# Designing a minibinder against Arabidopsis GNAT10

The target is the chloroplastic GCN5-related N-acetyltransferase 10 (GNAT10) of Arabidopsis thaliana.

Target sequence: CASTESLTSLTQNNAAEIELKYLVSQHGWDVRRLNRDDEDEIRRVSLVQAEAFHIPLALFDDFFFMFFQAEVLSALLYKLKNSPPDRYACLVAEQTSETETLSSSSVVGVVDVTAQTESSVLRYFPGVEEYLYVSGLAVSKSQRRKKMASTLLKACDVLCYLWGFKLLALRAYEDDAAARNLYSNAGYSVVETDPLWTSTWIGRKRRVLMSKRFS

Starting binder, 86 residues: DPEARELAWEALELMMEGEFEEALEILDEAIKINPENAKAYLRKGLVLALMGRHDEAVRAFERAVEVAPTDPLAKLALEIAKEALE

Predicted starting complex, target first:
């Protein structure tokens, strides 16, 4: 029976089919999952990720930046190909438009969300077996806005709920007050600061573990 | 080589977080496991170049060319790193 096969196909694709086109739409920003079938969008996302680096401009920096962007693109493709769809997502932000859908050039913010089981986090949360780790929050310099970043973080909340997780976690540099304020305003709380004596090397910065729990 | 592949991805993740010194440590471990791994030398050179450590980047790219003498990326990276040095 064709209908029975259709039901089986729908249930097998349920997690991918439940994926909303837009997880959050607010403050003029739409956030959705990266369209892994859109090669131009994947390249644009890799550019946004690579540009988040504070690399000094110098003669010949363009080549090494392009080389680095190629490595970032390779990593993104690898994660998209090899990660289950309910354990990894690259979330993209684009400006809300009522005129028409823009191409990959409309993506101006990204964040990665990955299911993890690292003991360095779980030791602080008895009874939690896994959590979602938020990383790689990057906004285009020309579109740097607190509203865009907060909307990306709200989409992480939605995904956390949709995937059935109870805990979001991330790390921010201790001396990055802007980032820590952003996460605090998004409902994240400090859990642990890296001990100075265990991670001190010349030039190494301390990071703060922050988390957000859901009941 | 699965072990070297895992180290290469770990190094790239560290690079994306701005943990360049840690990325270099992981890349050096990958090289220790397989000294013929041209990609590890290339990534080491890249990290050093991004940090502005051009003399070290040249040496890493030279190693990449030695291991893979026909690799056009290794040759181009070496040429450009040398120009950045002087």
């Amino acid at each position: 029976c064709a209908s029975t096969e259709s039901l089986t196909s729908l249930t097998q694709n349920n997690a991918a089919e439940i994926e909303l086109k837009y997880l959050v739409s607010q403050h003029g920003w739409d956030v959705r999952r990266l369209n892994r079938d859109d090669e131009d969008e994947i390249r644009r996302v890799s550019l946004v990720q690579a540009e988040a680096f504070h690399i000094p401009l110098a003669l010949f920096d363009d080549f090494f930046f392009m080389f680095f962007q190629a490595e970032v693109l390779s990593a993104l493709l690898y994660k998209l190909k090899n990660s289950p769809p309910d354990r990894y997502a690259c979330l993209v932000a684009e400006q809300t438009s009522e005129t028409e859908t823009l191409s990959s050039s409309s993506v101006v913010g990204v964040v990665d969300v990955t299911a993890q089981t690292e003991s360095s986090v779980l030791r602080y949360f008895p009874g939690v077996e896994e959590y979602l780790y938020v990383s790689g929050l990057a906004v285009s310099k020309s579109q740097r806005r607190k509203k865009m970043a907060s909307t990306l973080l709200k989409a992480c909340d939605v995904l956390c709920y949709l995937w059935g997780f109870k805990l979001l976690a991330l790390r921010a540099y201790e001396d990055d007050a802007a980032a820590r304020n952003l996460y605090s305003n998004a409902g994240y709380s400090v859990v642990e600061t890296d001990p100075l004596w265990t991670s001190t090397w010349i030039g190494r910065k301390r990071r703060v573990l922050m988390s957000k729990r859901f009941s | 080589d699965p072990e070297a592949r895992e180290l290469a991805w770990e190094a790239l993740e560290l690079m994306m977080e701005g943990e360049f010194e840690e990325a270099l440590e992981i890349l050096d471990e990958a090289i220790k496991i397989n000294p013929e791994n041209a990609k590890a030398y290339l990534r080491k050179g890249l990290v050093l170049a991004l940090m502005g450590r051009h003399d070290e980047a040249v040496r890493a790219f030279e190693r990449a060319v030695e291991v893979a003498p026909t690799d056009p990326l290794a040759k181009l990276a070496l040429e450009i790193a040398k120009e950045a040095l002087e």

The site includes an aromatic patch, target F63, F64, F67 and F68, covered mainly by binder helices 3 to 5. Binder helix 1 lies against target E71, V72, A75 and Y78, while acidic binder residues near its end reach target Y173, R204 and R207.

All structures and effects on binding here are computed, not measured. Each trial makes substitutions in the reference, the best design up to that point.

## Around target F68

Trial 1 makes M16→S/L50→M. Binder M16 starts against target F53 and V72, and L50, in helix 3, against target I55, F64 and F68. Predicted binding is improved, and this design becomes the reference. S16 keeps only target V72, and M50 only target F68. Since these contacts shrink, relief of crowding is a possible explanation, but neither substitution can be credited alone.

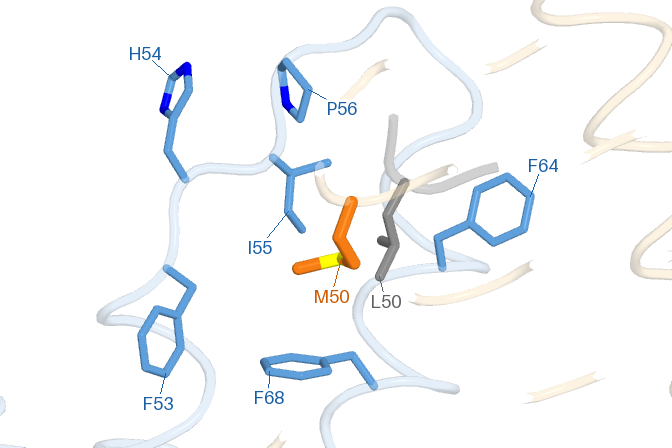
Binder L50→M near target I55, F64 and F68, with the old side chain gray, the new one orange and target residues blue. The close-ups each come from a single predicted structure, whose polar contacts are dashed; the text counts only contacts that most of the models share.

Trial 2 tries L46→I/M50→L in helix 3, where L46 rests on target F64, F67 and F68, and M50 on target F68. The pair comes out far behind in the prediction and is dropped. Both positions keep their partners, so the contacts do not explain the loss. Isoleucine branches close to the backbone and may fit this helix poorly.

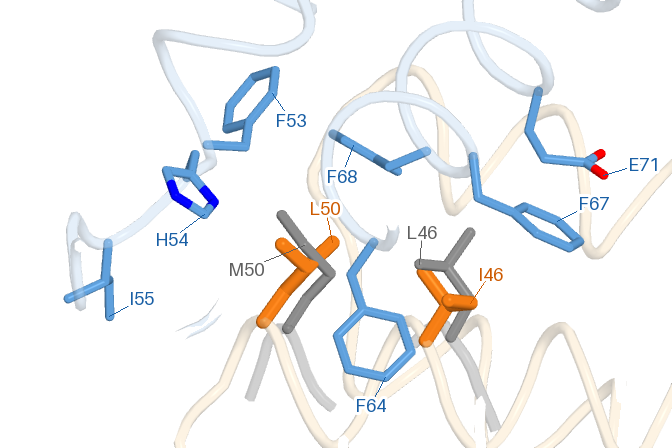
Binder L46→I/M50→L beside target F64, F67 and F68.

Trial 3 combines E25→A/M50→L. Binder E25, in helix 2, forms a salt bridge with target R204, and M50 touches target F68. Predicted binding is essentially unchanged, so the reference stays. A25 has no lasting contact, while L50 meets target F64 and F68. Unless the effects cancel, the bridge is dispensable and L46→I is the likelier cause of the previous loss.

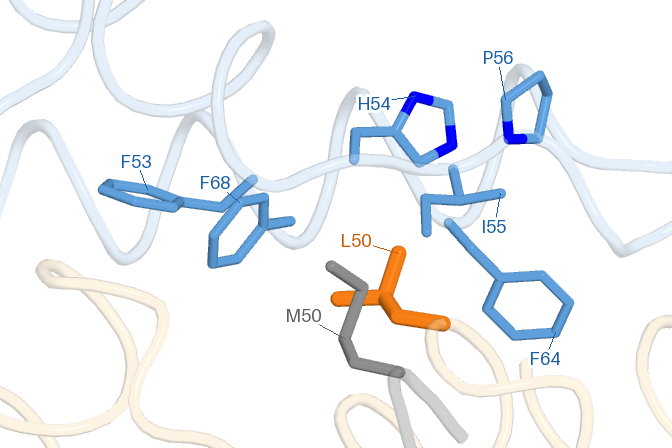
Binder M50→L near target I55, F64 and F68.

Trial 4 makes F20→Y/M50→L, changing residues in helices 2 and 3 that both lean on target F68. The combination is expected to help slightly and is carried forward. L50 keeps that contact, while Y20 lies against target I55 and hydrogen-bonds to the backbone of target F53. The added hydroxyl may supply the small gain, though it is not tested alone.

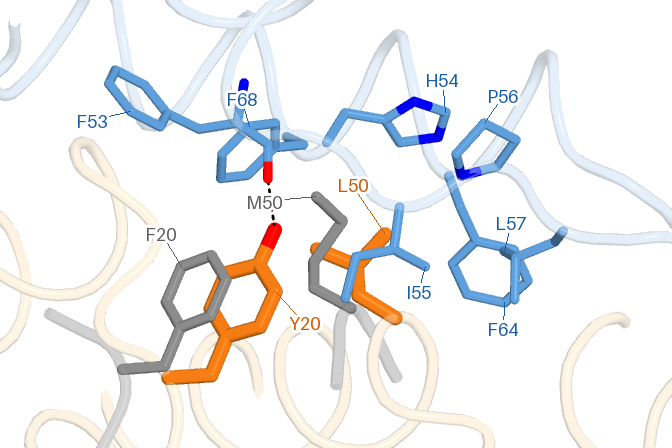
Binder F20→Y/M50→L among target F53, I55 and F68.

## Helix 1 and the start of helix 2

Trial 5 introduces E17→L/Y20→F. Binder E17 touches target S135 and G136, hydrogen-bonding to the serine, near the similarly charged target D112; Y20 engages target F53 and I55. Predicted binding is slightly reduced, and neither substitution is kept. L17 contacts target D112, S135 and G136, and F20 returns to target F68. Losing hydrogen bonds may outweigh removing the repulsion.

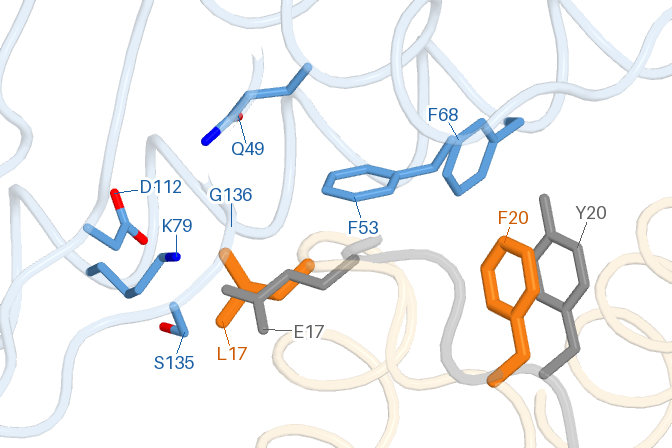
Binder E17→L/Y20→F with target F53, F68, D112 and S135.

In trial 6, S16→K/Y20→F replaces a serine touching target V72 and the tyrosine at target F53 and I55. This is predicted to be harmful, and the reference stands. K16 reaches target Q49, V72 and A75 and forms a salt bridge with target D112, while F20 meets target F68. Confining a long, charged side chain may cost more than the bridge returns, although the lost tyrosine could contribute.

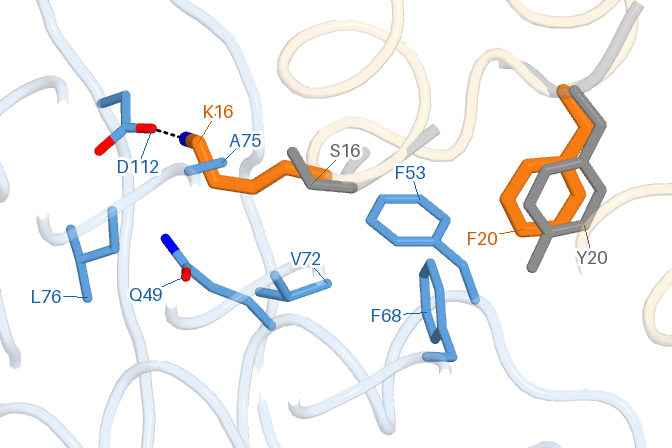
Binder S16→K/Y20→F near target Q49, F68, V72 and D112.

Trial 7 tests L12→R alone. The leucine lies across target E71, S74 and A75. Predicted binding is greatly reduced, so L12 stays. The variant cannot be placed reliably on the target, leaving its contacts unknown. This spot probably needs compact, nonpolar packing despite the nearby acid.

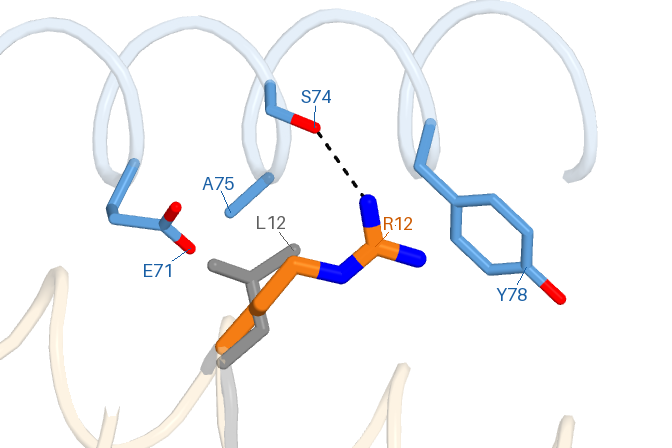
Binder L12→R facing target E71, S74, A75 and Y78.

Trial 8, E17→R, reverses the charge that sits against target S135 and G136 and near target D112. The substitution is predicted to be harmless but brings no gain and is not adopted. R17 keeps the hydrogen bond to target S135 and forms a salt bridge with target D112. It also approaches the positive target K79, and binder E19 loses its hydrogen bond to target Y173, so the effects may cancel.

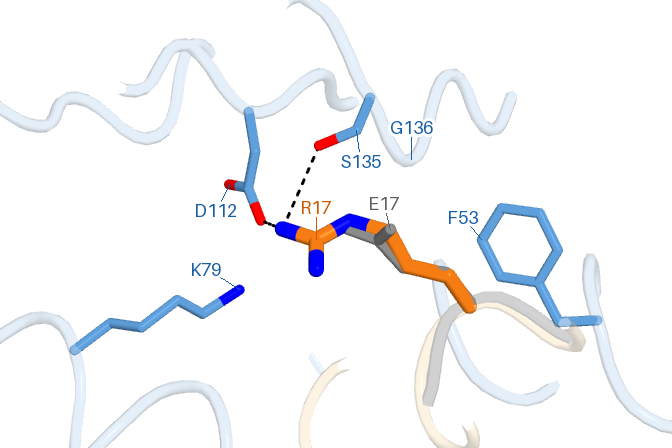
Binder E17→R amid target K79, D112, S135 and G136.

Trial 9 pairs M15→L/E17→R. Binder M15 touches target E71, and E17 again starts at target S135 and G136. The design comes out slightly ahead in the prediction and becomes the reference. L15 contacts both target F68 and E71, R17 only grazes the target, and binder Y20 loses its hydrogen bond. Because E17→R alone is neutral, the leucine's packing is the likely benefit.

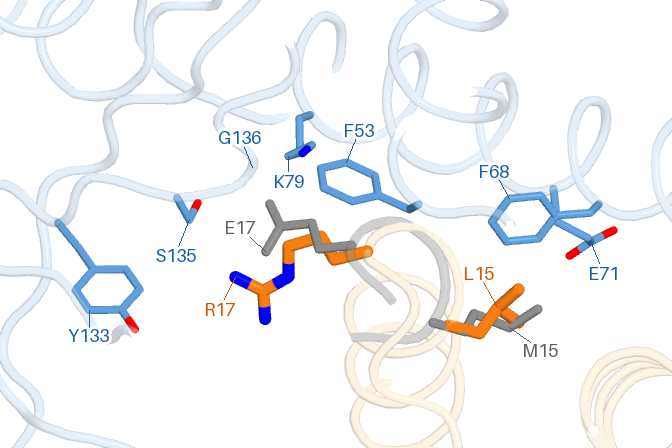
Binder M15→L/E17→R with target F68, E71, Y133 and S135.

Trial 10 makes L15→F/R17→E/Y20→F. Binder L15 sits on target F68 and E71, while R17 skims the area around target S135 and Y20 that around target I55. Together they are expected to hurt badly and are discarded. F15 hardly reaches target F68, F20 settles on it, and E17 hydrogen-bonds to target S135 near target D112. Earlier exchanges at 17 and 20 suggest modest effects, making an ill-fitting ring at 15 the main suspect.

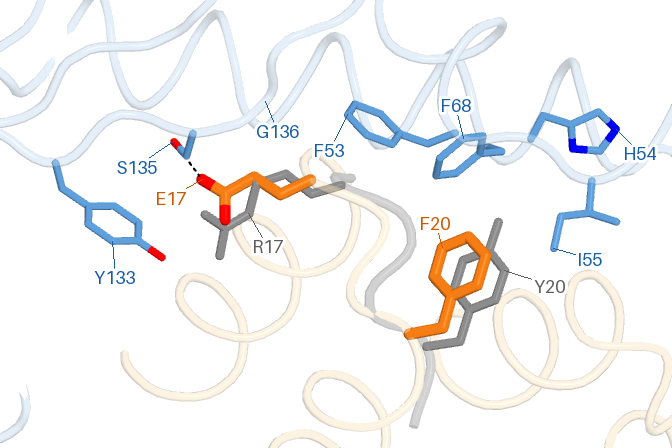
Binder R17→E/Y20→F near target F53, I55, F68 and S135.

## The target loops at the rim

Trial 11 brings together Y20→F/I26→K/A84→L/L85→K. Binder Y20 brushes target I55 and its surroundings, A84 in helix 5 touches target F60, and I26 and L85 have no stable partner. Predicted binding is slightly improved, and all are retained. L84 spreads over target L57, L59, F60 and F64, F20 contacts target I55 and F68, and neither lysine engages the target. Fuller coverage of the hydrophobic loop is a plausible cause, though not an isolated one.

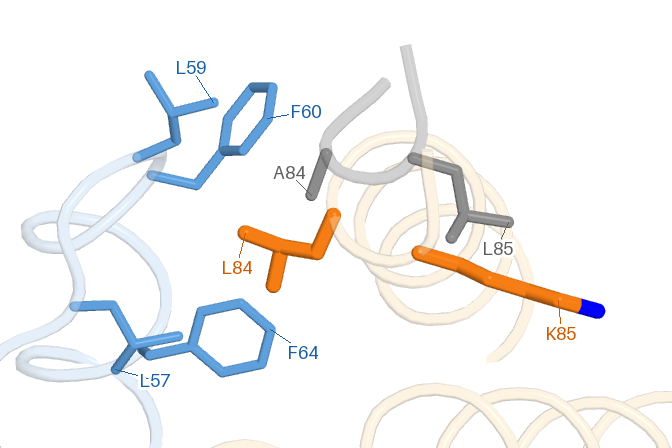
Binder A84→L/L85→K by target L57, L59, F60 and F64.

Trial 12 is E21→W/K39→Q/L50→M. Binder E21, in helix 2, rests on target R204; in helix 3, K39 has no regular contact and L50 touches target F68. The set is predicted to be slightly helpful and gives the new reference. W21 lies against target Y173, W201, G203 and R204, Q39 grazes target E71, and M50 adds target H54. Binder E22 also gains a hydrogen bond to target Y173. The broad indole may suit this loop, but its share of the gain is unknown.

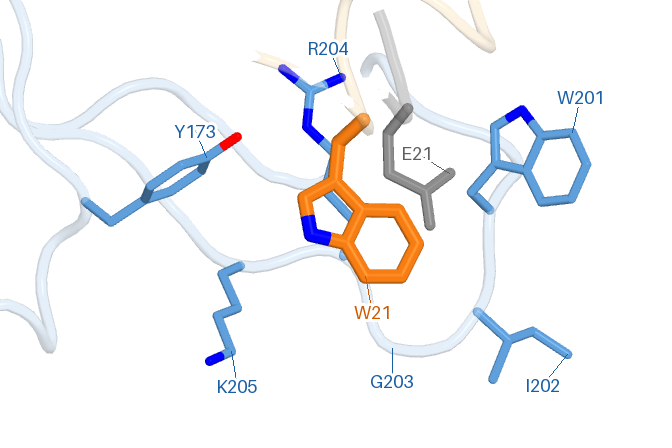
Binder E21→W beside target Y173, W201, G203 and R204.

## Along the target's helical face

Trial 13 makes E13→R/L76→Y. Binder E13, in helix 1, forms a salt bridge with target K79, and L76, in helix 5, covers target F63. Predicted binding is about unchanged, and the reference is kept. Both new residues touch the same partners, without the bridge. A new salt bridge between binder R17 and target D112 may compensate.

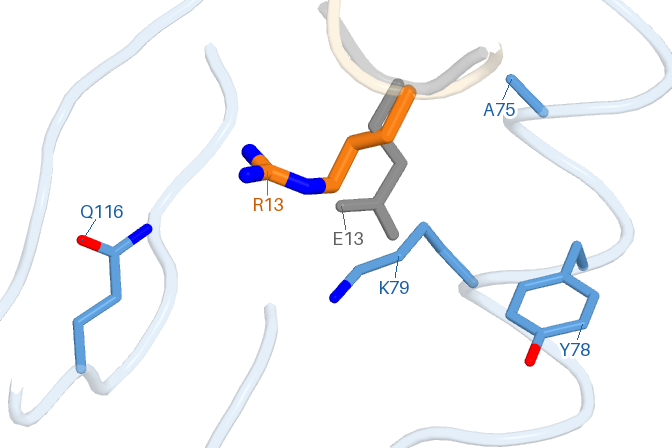
Binder E13→R near target A75, Y78 and K79.

Trial 14 tries S16→V/R17→Q. Binder S16 touches target V72, and R17 lies on target S135 and G136, hydrogen-bonding to the serine. The prediction puts this pair far behind, and it is set aside. V16 keeps target V72 and Q17 keeps the hydrogen bond, but binder L12 loses target S74 and A75, and binder F20 loses target F68. The branched valine may displace helix 1, although the glutamine could share responsibility.

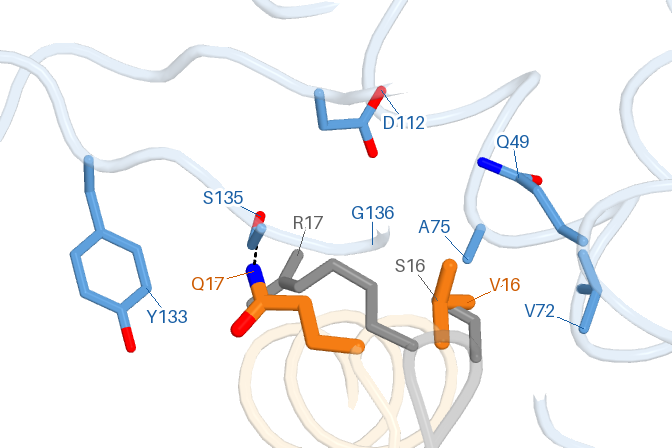
Binder S16→V/R17→Q with target V72, A75, D112 and S135.

Trial 15, A49→M, enlarges a helix 3 residue that touches target F64. It is expected to hurt, and alanine is retained. M49 finds no new partner, while binder E13 loses its salt bridge to target K79 and binder R17 its hydrogen bond to target S135. The extra bulk probably shifts how the binder sits.

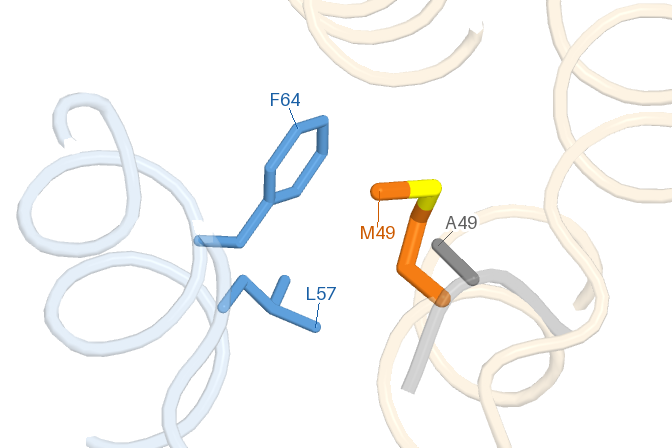
Binder A49→M next to target L57 and F64.

## The whole interface

The best design overall comes from trial 12, with predicted binding far better than the start and a confidently modelled interface. Its net substitutions are M15→L/M16→S/E17→R/E21→W/I26→K/K39→Q/L50→M/A84→L/L85→K.

Final binder: DPEARELAWEALELLSRGEFWEALEKLDEAIKINPENAQAYLRKGLVLAMMGRHDEAVRAFERAVEVAPTDPLAKLALEIAKELKE

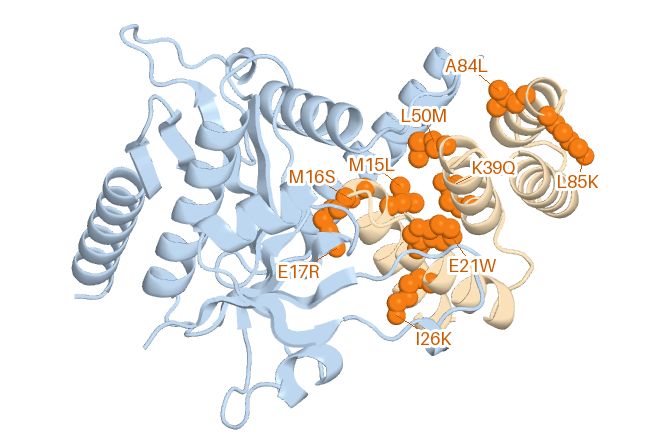
The final complex, with the target pale blue, the binder pale orange and side chains that differ from the start as orange spheres.

The predictions favor a close hydrophobic fit over target F63, F64, F67 and F68, supplied by binder L15, F20, L46, A49, M50, F61 and helix 5, with binder L12 against target E71, S74 and A75. They favor small side chains at binder positions 16 and 49. At the rim, they lean toward leucine at 84 for the target F60 loop and tryptophan at 21 near target Y173 and W201, although both arrive with other substitutions.

There appears to be latitude for phenylalanine or tyrosine at binder position 20, leucine or methionine at 50, and glutamate or arginine at 17, and individual salt bridges seem to matter little. The predictions argue directly against arginine at 12 and methionine at 49. On the weaker evidence of combined substitutions, they also disfavor isoleucine at 46, phenylalanine at 15, and long or branched side chains at 16.